User: The target is a DUF1905 domain-containing protein from the Patescibacteria group.

Target sequence: MKKVLVKKNLGKKVKKIKKYKLTLKVWKWPGDGAWHFVTLPKNLYTEIRGIHGKGMVPIRTTVYKTTWDNSLFPHTQSQSYILAIRKSVRNAEGIFEGDEIPVSFVLR

Starting nanobody, numbered sequentially along the chain: QVQLQESGGGLVQPGGSLRLSCAASGSVSGIAFAGWYRQPPGKQREWVATIDLSGVADYADSVKGRFAISRDNAKNTVYLQMNDLKPEDTAVYYCNAQGDGGISWGQGTQVTVSS

Backbone model:
């Protein structure tokens, strides 16, 4: 189900917020830094790019009991967004490479 | 939280070039991905370019072929090489980047292209 949040401005109506819910596999970047990501399904690339346009997409992400602000990064080569699962979240929630995790987010 | 400082802006004639830098500090793991945005006078901030961990870049149509984003991971620095500058490129240029503590923004650097 899609819900759209529009940042509240004086005199403007509040729209429904779409919450995206996915089960995604954590993969590890093979280079320096040991960064971990999940990759969104390709259909969401078209959908979210249609809403937001080009560039990184500000989101509020929840995995298990941890919520944080992050961004979807448009990976042009695969036509998909990728999302970093930062080290503090992985430590707090016991997340490792190869895990399938329940990721939810809203656009900000 | 990573801290970002832009530099390299200035006044340049049309057709000229500038190289902007965005230096990151306070991040143990460096930066994962980064972008450049700009705010022209009297307009909303607009996206210019993004770069991923491997150096793969994407660009706004208005700058494609003229601007090049790059990164130097040893220095935790992201660059924007701007060539064939036009008056329409006049703006305050901002970088952002994903670091350990999330997304941070710099304070901006002014680029003025004056005929």
């Amino acid at each position: 189900m899609k819900k759209v949040l529009v940042k509240k401005n004086l005199g403007k109506k509040v729209k429904k917020i779409k919450k995206y819910k996915l089960t995604l596999k954590v993969w590890k970047w093979p280079g320096d830094g040991a960064w971990h990501f999940v990759t969104l399904p390709k259909n969401l690339y078209t959908e979210i790019r249609g809403i937001h346009g080009k560039g990184m997409v500000p989101i509020r992400t929840t995995v298990y009991k941890t919520t944080w602000d992050n961004s979807l990064f448009p990976h042009t080569q695969s036509q998909s967004y990728i999302l970093a699962i930062r080290k503090s979240v992985r430590n707090a929630e016991g997340i490792f490479e190869g895990d399938e995790i329940p990721v939810s987010f809203v656009l900000r | 939280q990573v801290q970002l400082q832009e530099s390299g802006g200035g006044l340049v004639q049309p057709g000229g070039s500038l190289r902007l830098s965005c230096a990151a500090s306070g991040s143990v793991s460096g930066i994962a991905f980064a972008g450049w945005y700009r705010q022209p006078p009297g307009k909303q901030r607009e996206w210019v370019a993004t770069i991923d961990l491997s150096g793969v870049a994407d660009y706004a149509d208005s700058v494609k072929g003229r601007f090049a984003i790059s990164r130097d991971n040893a220095k935790n620095t992201v660059y924007l090489q701007m060539n064939d500058l036009k008056p329409e490129d006049t703006a305050v240029y901002y970088c952002n980047a994903q670091g350990d503590g999330g997304i941070s923004w710099g304070q901006g650097t002014q680029v003025t292209v004056s005929s």

Model: All structures and binding changes here are computed predictions, with no measurement to confirm them.

User: What does the Thr50His, Asp58Ile mutant in the binder's CDR2 do?

Model: It is predicted to diminish binding. His50 keeps the target's Phe73 but trades Met56 for Pro74, while Ile58 meets Thr76 in place of a salt bridge to Arg49. Either edit could be responsible.

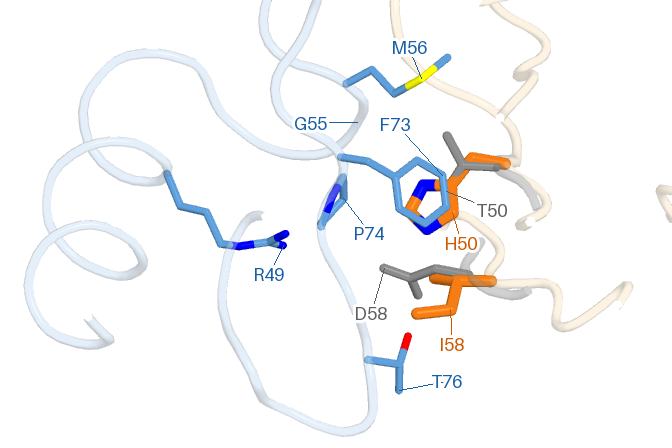
Thr50His and Asp58Ile near target Arg49, Met56 and Phe73, with old side chains gray, new ones orange and target residues blue. Throughout, dashed lines are the polar contacts of just the one model drawn; the text goes by what most predictions agree on, which may be fewer bonds.

User: And Ile31Val in CDR1 with Gly102Ser in CDR3?

Model: Predicted binding is essentially unchanged, so the parent sequence stays. Either side chain at 31 only grazes the target's Trp35, and Ser102 adds just faint contact with Asp69 and Asn70 beside Arg86.

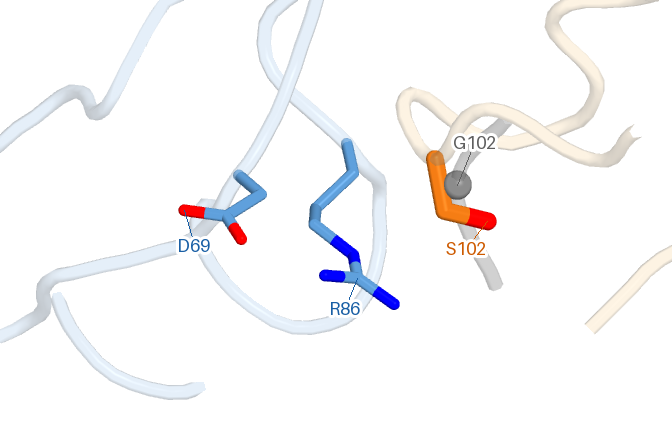
Gly102Ser with target Asp69 and Arg86.

User: How about Gln98Asn and Gly99Thr in CDR3?

Model: This mutant outperforms in silico and becomes the parent sequence. The shorter amide at 98 turns a glancing contact with the target's Asn70 into a hydrogen bond, a plausible source of the gain, though Thr99 also brushes Trp35 and now Arg86. Binder Ser29 leaves Trp35 and Asp58 loses its salt bridge, so neither contact seems essential.

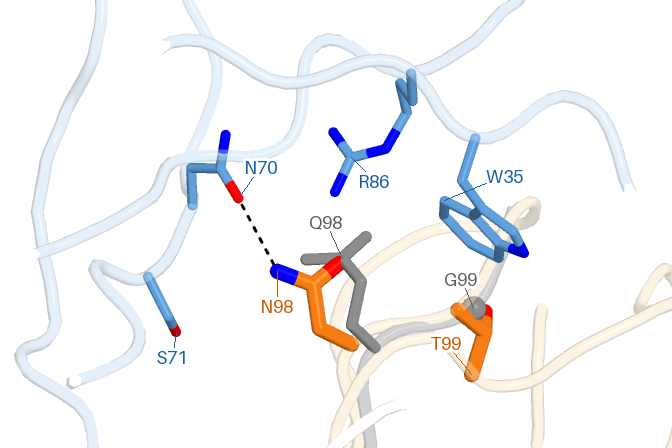
Gln98Asn and Gly99Thr with target Trp35, Asn70 and Arg86.

User: What about Gly30Val in CDR1 with Ser54Phe in CDR2?

Model: Predicted binding is sharply reduced, and no reliable complex emerges. The original residues lightly touch the target's Trp35 and Trp29, respectively. Larger hydrophobic groups may not fit there.

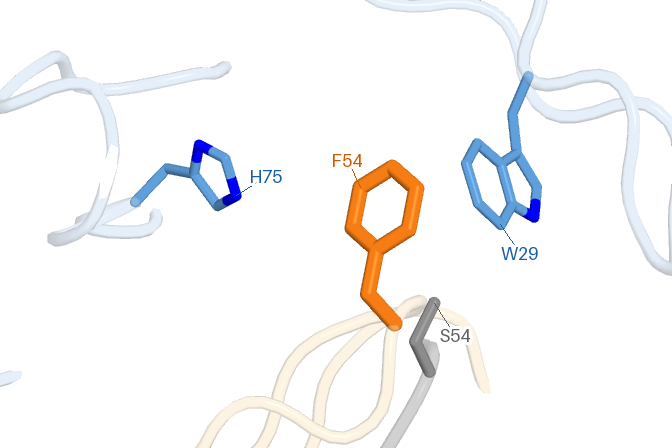
Ser54Phe with target Trp29 and His75.

User: And Gly30Arg with Thr99Asp?

Model: The pair underperforms badly in silico. Arg30 lies against the target's Trp35 and forms a salt bridge with its Asp32, while Asp99 loses a light touch on Arg86. Binder Asp58 and Asp100 also gain salt bridges, so the contacts do not explain the drop.

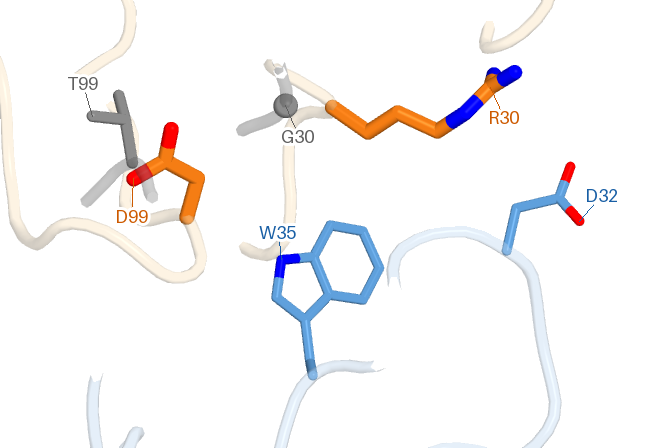
Gly30Arg and Thr99Asp with target Asp32 and Trp35.

User: What does Phe33Ile in CDR1 do?

Model: It is predicted to diminish binding greatly, leaving the placement uncertain. Phe33 nestles among the target's Phe37, Phe73 and Ile82, a hydrophobic patch that a shorter, branched side chain probably cannot fill.

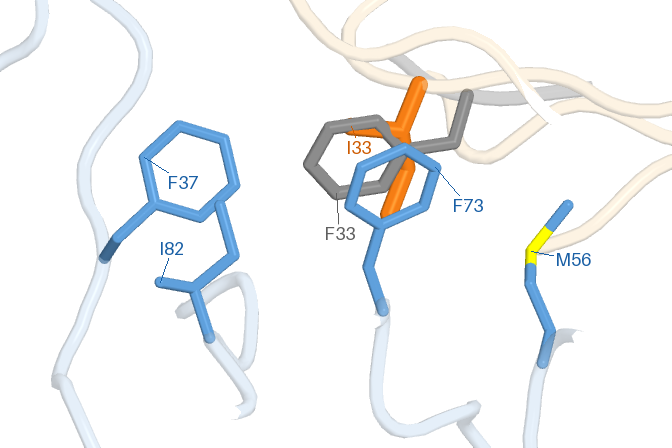
Phe33Ile with target Phe37, Phe73 and Ile82.

User: And Ala32Leu next door?

Model: Predicted binding falls steeply. Leucine rests on the target's Trp35 as alanine does, but binder Ile103 leaves Ser71 and Asp100 gains a hydrogen bond to the Lys87 backbone. The extra bulk may shift how the loops sit.

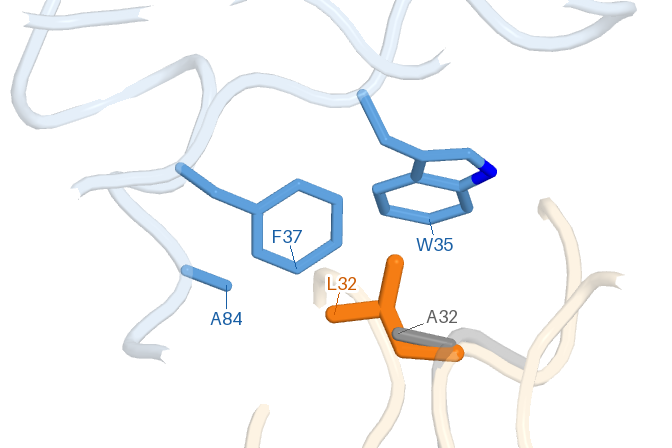
Ala32Leu with target Trp35, Phe37 and Ala84.

User: What about Ile103Ser in CDR3?

Model: It underperforms in silico. Serine keeps the target's Asn70 but loses Ser71. Binder Asn98 also loses its hydrogen bond to Asn70, while Asp100 gains one to the Lys87 backbone. A hydrophobic residue at 103 may help position the loop.

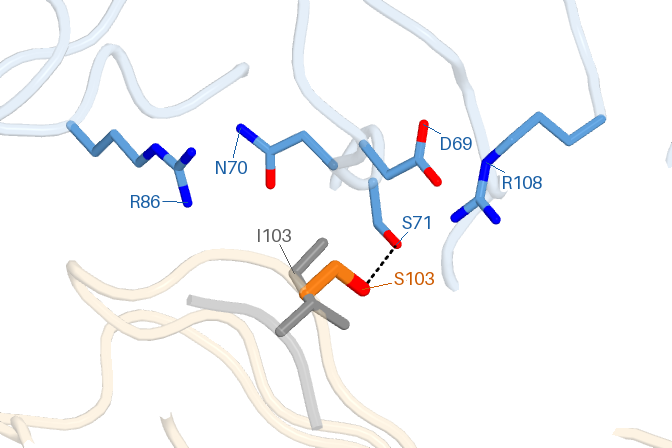
Ile103Ser with target Asn70 and Ser71.

User: How does Gly30Arg fare with Thr50Ser?

Model: Predicted binding is reduced. Arg30 leans on the target's Trp35, and Ser50, lacking threonine's methyl group, keeps Phe73 but loses Met56. Both mutants with Arg30 decline, although neither isolates it.

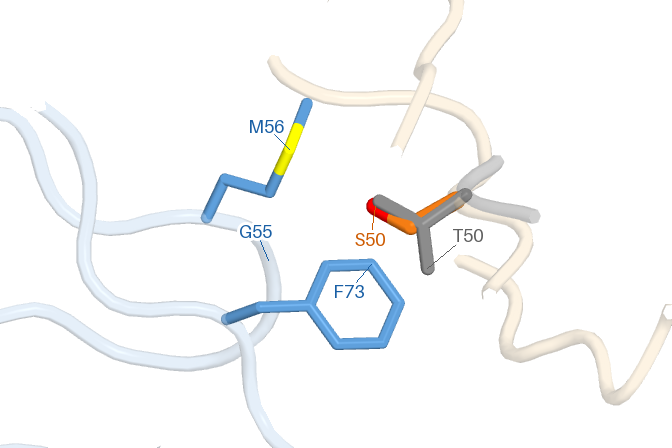
Thr50Ser with target Met56 and Phe73.

User: And Ala32Tyr with Phe33Ile?

Model: This mutant falls far behind in silico, with no dependable binding arrangement. Tyrosine replaces the small residue against the target's Trp35, but Phe33Ile alone already does comparable damage, so tyrosine's effect is unclear.

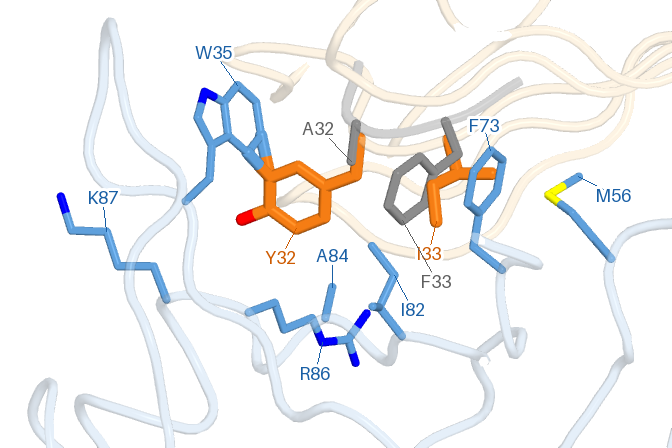
Ala32Tyr and Phe33Ile with target Trp35, Phe73 and Ile82.

User: What about Gly55Ser in CDR2 with Ile103Val?

Model: Predicted binding is improved, and both edits enter the parent sequence. Val103 keeps the target's Asn70, loses Ser71 and remains hydrophobic. Position 55 has no consistent target contact before or after, yet binder Asp52 now meets Trp29 and Ser54 hydrogen-bonds to it. Ser55 may steady CDR2, though the edits cannot be separated.

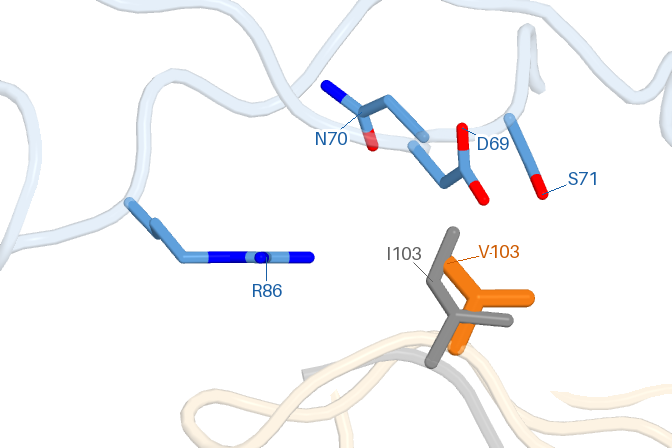
Ile103Val with target Asn70 and Ser71.

User: And Asp100Tyr with Gly102Lys in CDR3?

Model: They are predicted to diminish binding severely, and the complex becomes uncertain. In the parent sequence, Asp100 lies against the target's Trp35 and Gly102 skims Arg86. Tyrosine may crowd the former, or lysine's positive charge may repel the latter.

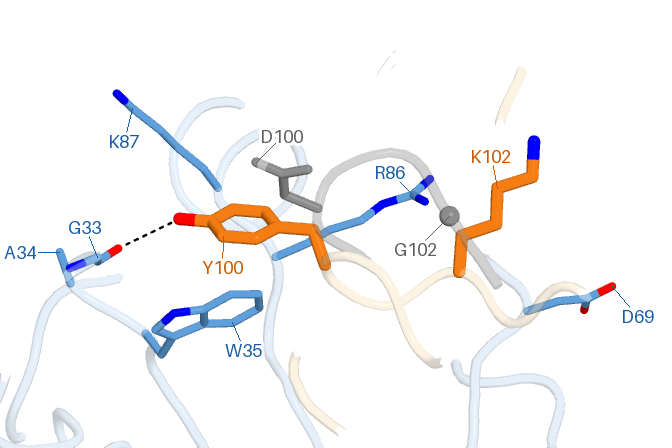
Asp100Tyr and Gly102Lys with target Trp35 and Arg86.

User: How about Phe33Leu with Asp58Tyr?

Model: Predicted binding is greatly reduced, with no trustworthy pose. Asp58 only brushes the target's Thr76, whereas Phe33 sits among Phe37, Phe73 and Ile82, so losing the aromatic ring is the likelier cause.

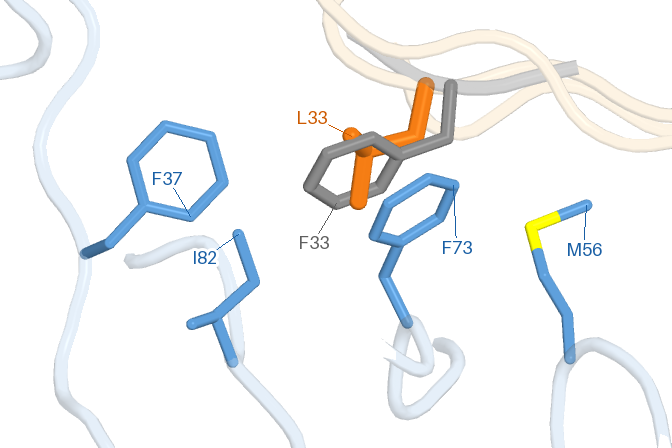
Phe33Leu with target Phe37, Phe73 and Ile82.

User: What does Ala32Trp with Phe33Tyr do?

Model: It underperforms heavily in silico and yields no convincing placement. Position 33 stays aromatic but gains a hydroxyl, while tryptophan probably needs more room than alanine has beside the target's Trp35.

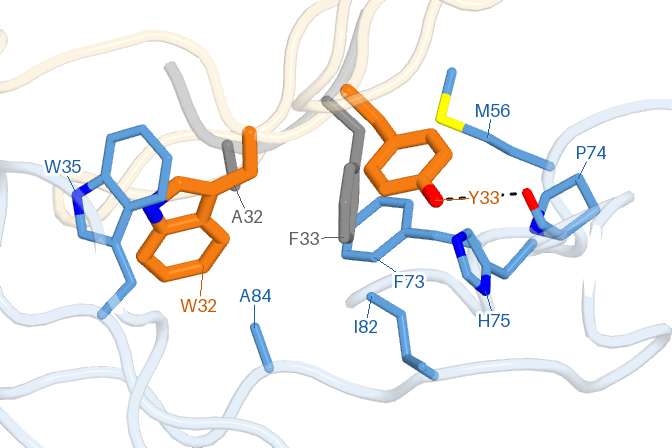
Ala32Trp and Phe33Tyr with target Trp35 and Phe73.

User: And the binder's Gly35Leu, in CDR1?

Model: Predicted binding drops sharply. Glycine scarcely reaches the target's Met56. Leucine presses against Gly55 and Met56 of the target, but binder Asn96 loses its own Met56 contact. Glycine may leave space that the methionine needs.

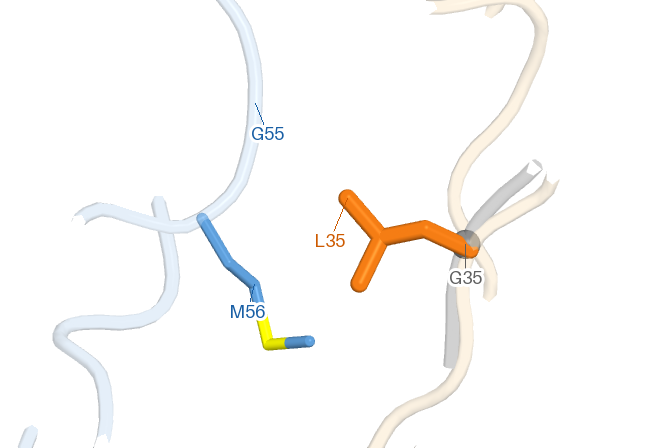
Gly35Leu with target Gly55 and Met56.

User: What about Ile31Leu with Phe33Tyr?

Model: The pair is predicted to diminish binding. Position 31 still just grazes the target's Trp35. Tyr33 keeps Phe37 and Phe73, loses Ile82, adds Met56, and hydrogen-bonds to the backbone of Ser71 and Ala84, while binder Asp52 leaves Trp29. The ring may be seated less well despite those bonds. The milder loss here suggests that Trp32 contributes to the earlier Tyr33 mutant's large decline.

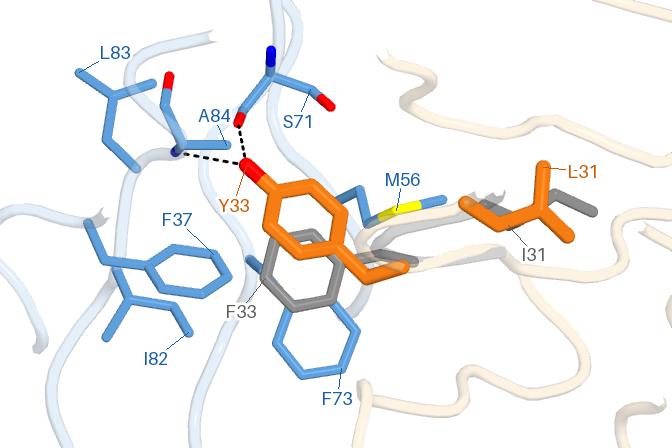
Phe33Tyr and Ile31Leu with target Phe37, Ser71, Phe73 and Ala84.

User: And Gly30Ser in CDR1?

Model: It is predicted to boost binding and joins the parent sequence. A slight touch on the target's Trp35 becomes a hydrogen bond. A small polar side chain seems to suit a spot where mutants carrying valine or arginine decline.

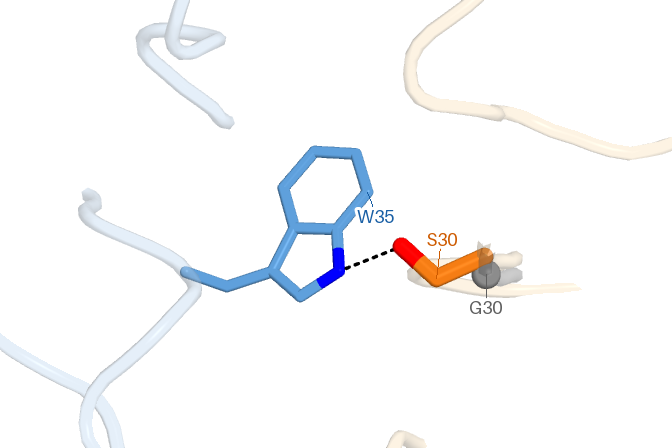
Gly30Ser with target Trp35.

User: How about Asn98Gly with Asp100Ser in CDR3?

Model: Predicted binding is much reduced, and no pose is well supported. Glycine removes the amide that hydrogen-bonds to the target's Asn70, and serine shortens the side chain lying against Trp35. Either loss could matter.

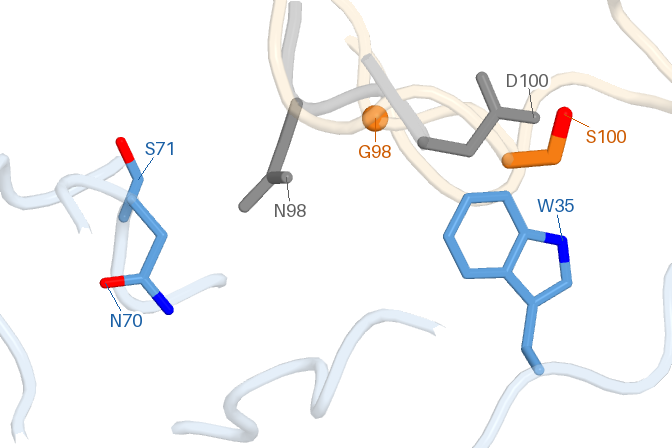
Asn98Gly and Asp100Ser with target Trp35 and Asn70.

User: Which design is best overall?

Model: The one carrying Gly30Ser, Gly55Ser, Gln98Asn, Gly99Thr and Ile103Val. It far outperforms the start in silico, with a confidently modelled interface.

Final sequence: QVQLQESGGGLVQPGGSLRLSCAASGSVSSIAFAGWYRQPPGKQREWVATIDLSSVADYADSVKGRFAISRDNAKNTVYLQMNDLKPEDTAVYYCNANTDGGVSWGQGTQVTVSS

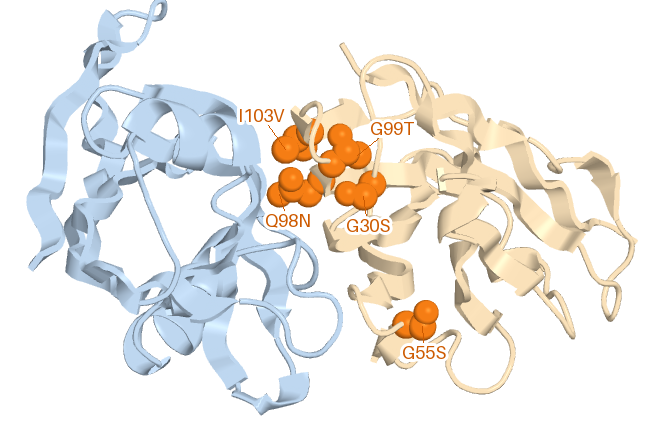
The final complex, with target pale blue, binder pale orange and side chains that differ from the start as orange spheres.

User: What does this target want from a binder?

Model: The predictions favor phenylalanine at binder position 33, against the target's Phe37, Phe73 and Ile82, with small neighbors: Ala32 beside Trp35 and Gly35 near Met56. They also favor compact hydrogen-bonding residues, namely Ser30 for the target's Trp35, Ser54 for Trp29 and Asn98 for Asn70, along with hydrophobic Val103 beside Asn70 and Asp100 against Trp35.

Binder Thr50 and Asp52 meet the target's Phe73, and Leu53 contacts Trp29, Trp35 and Phe37. Binder Tyr37, Trp47 and Asn96 hold the target's Lys54 to Met56 loop. Of these supporting positions, only 50 is varied, and never alone.

The predictions disfavor replacing Phe33, adding bulk at binder positions 32 or 35, and placing serine at 103. Large residues at 30, 54, 100 and 102 also look unfavorable, though that evidence comes only from paired edits. Extra salt bridges alone do not ensure better predicted binding.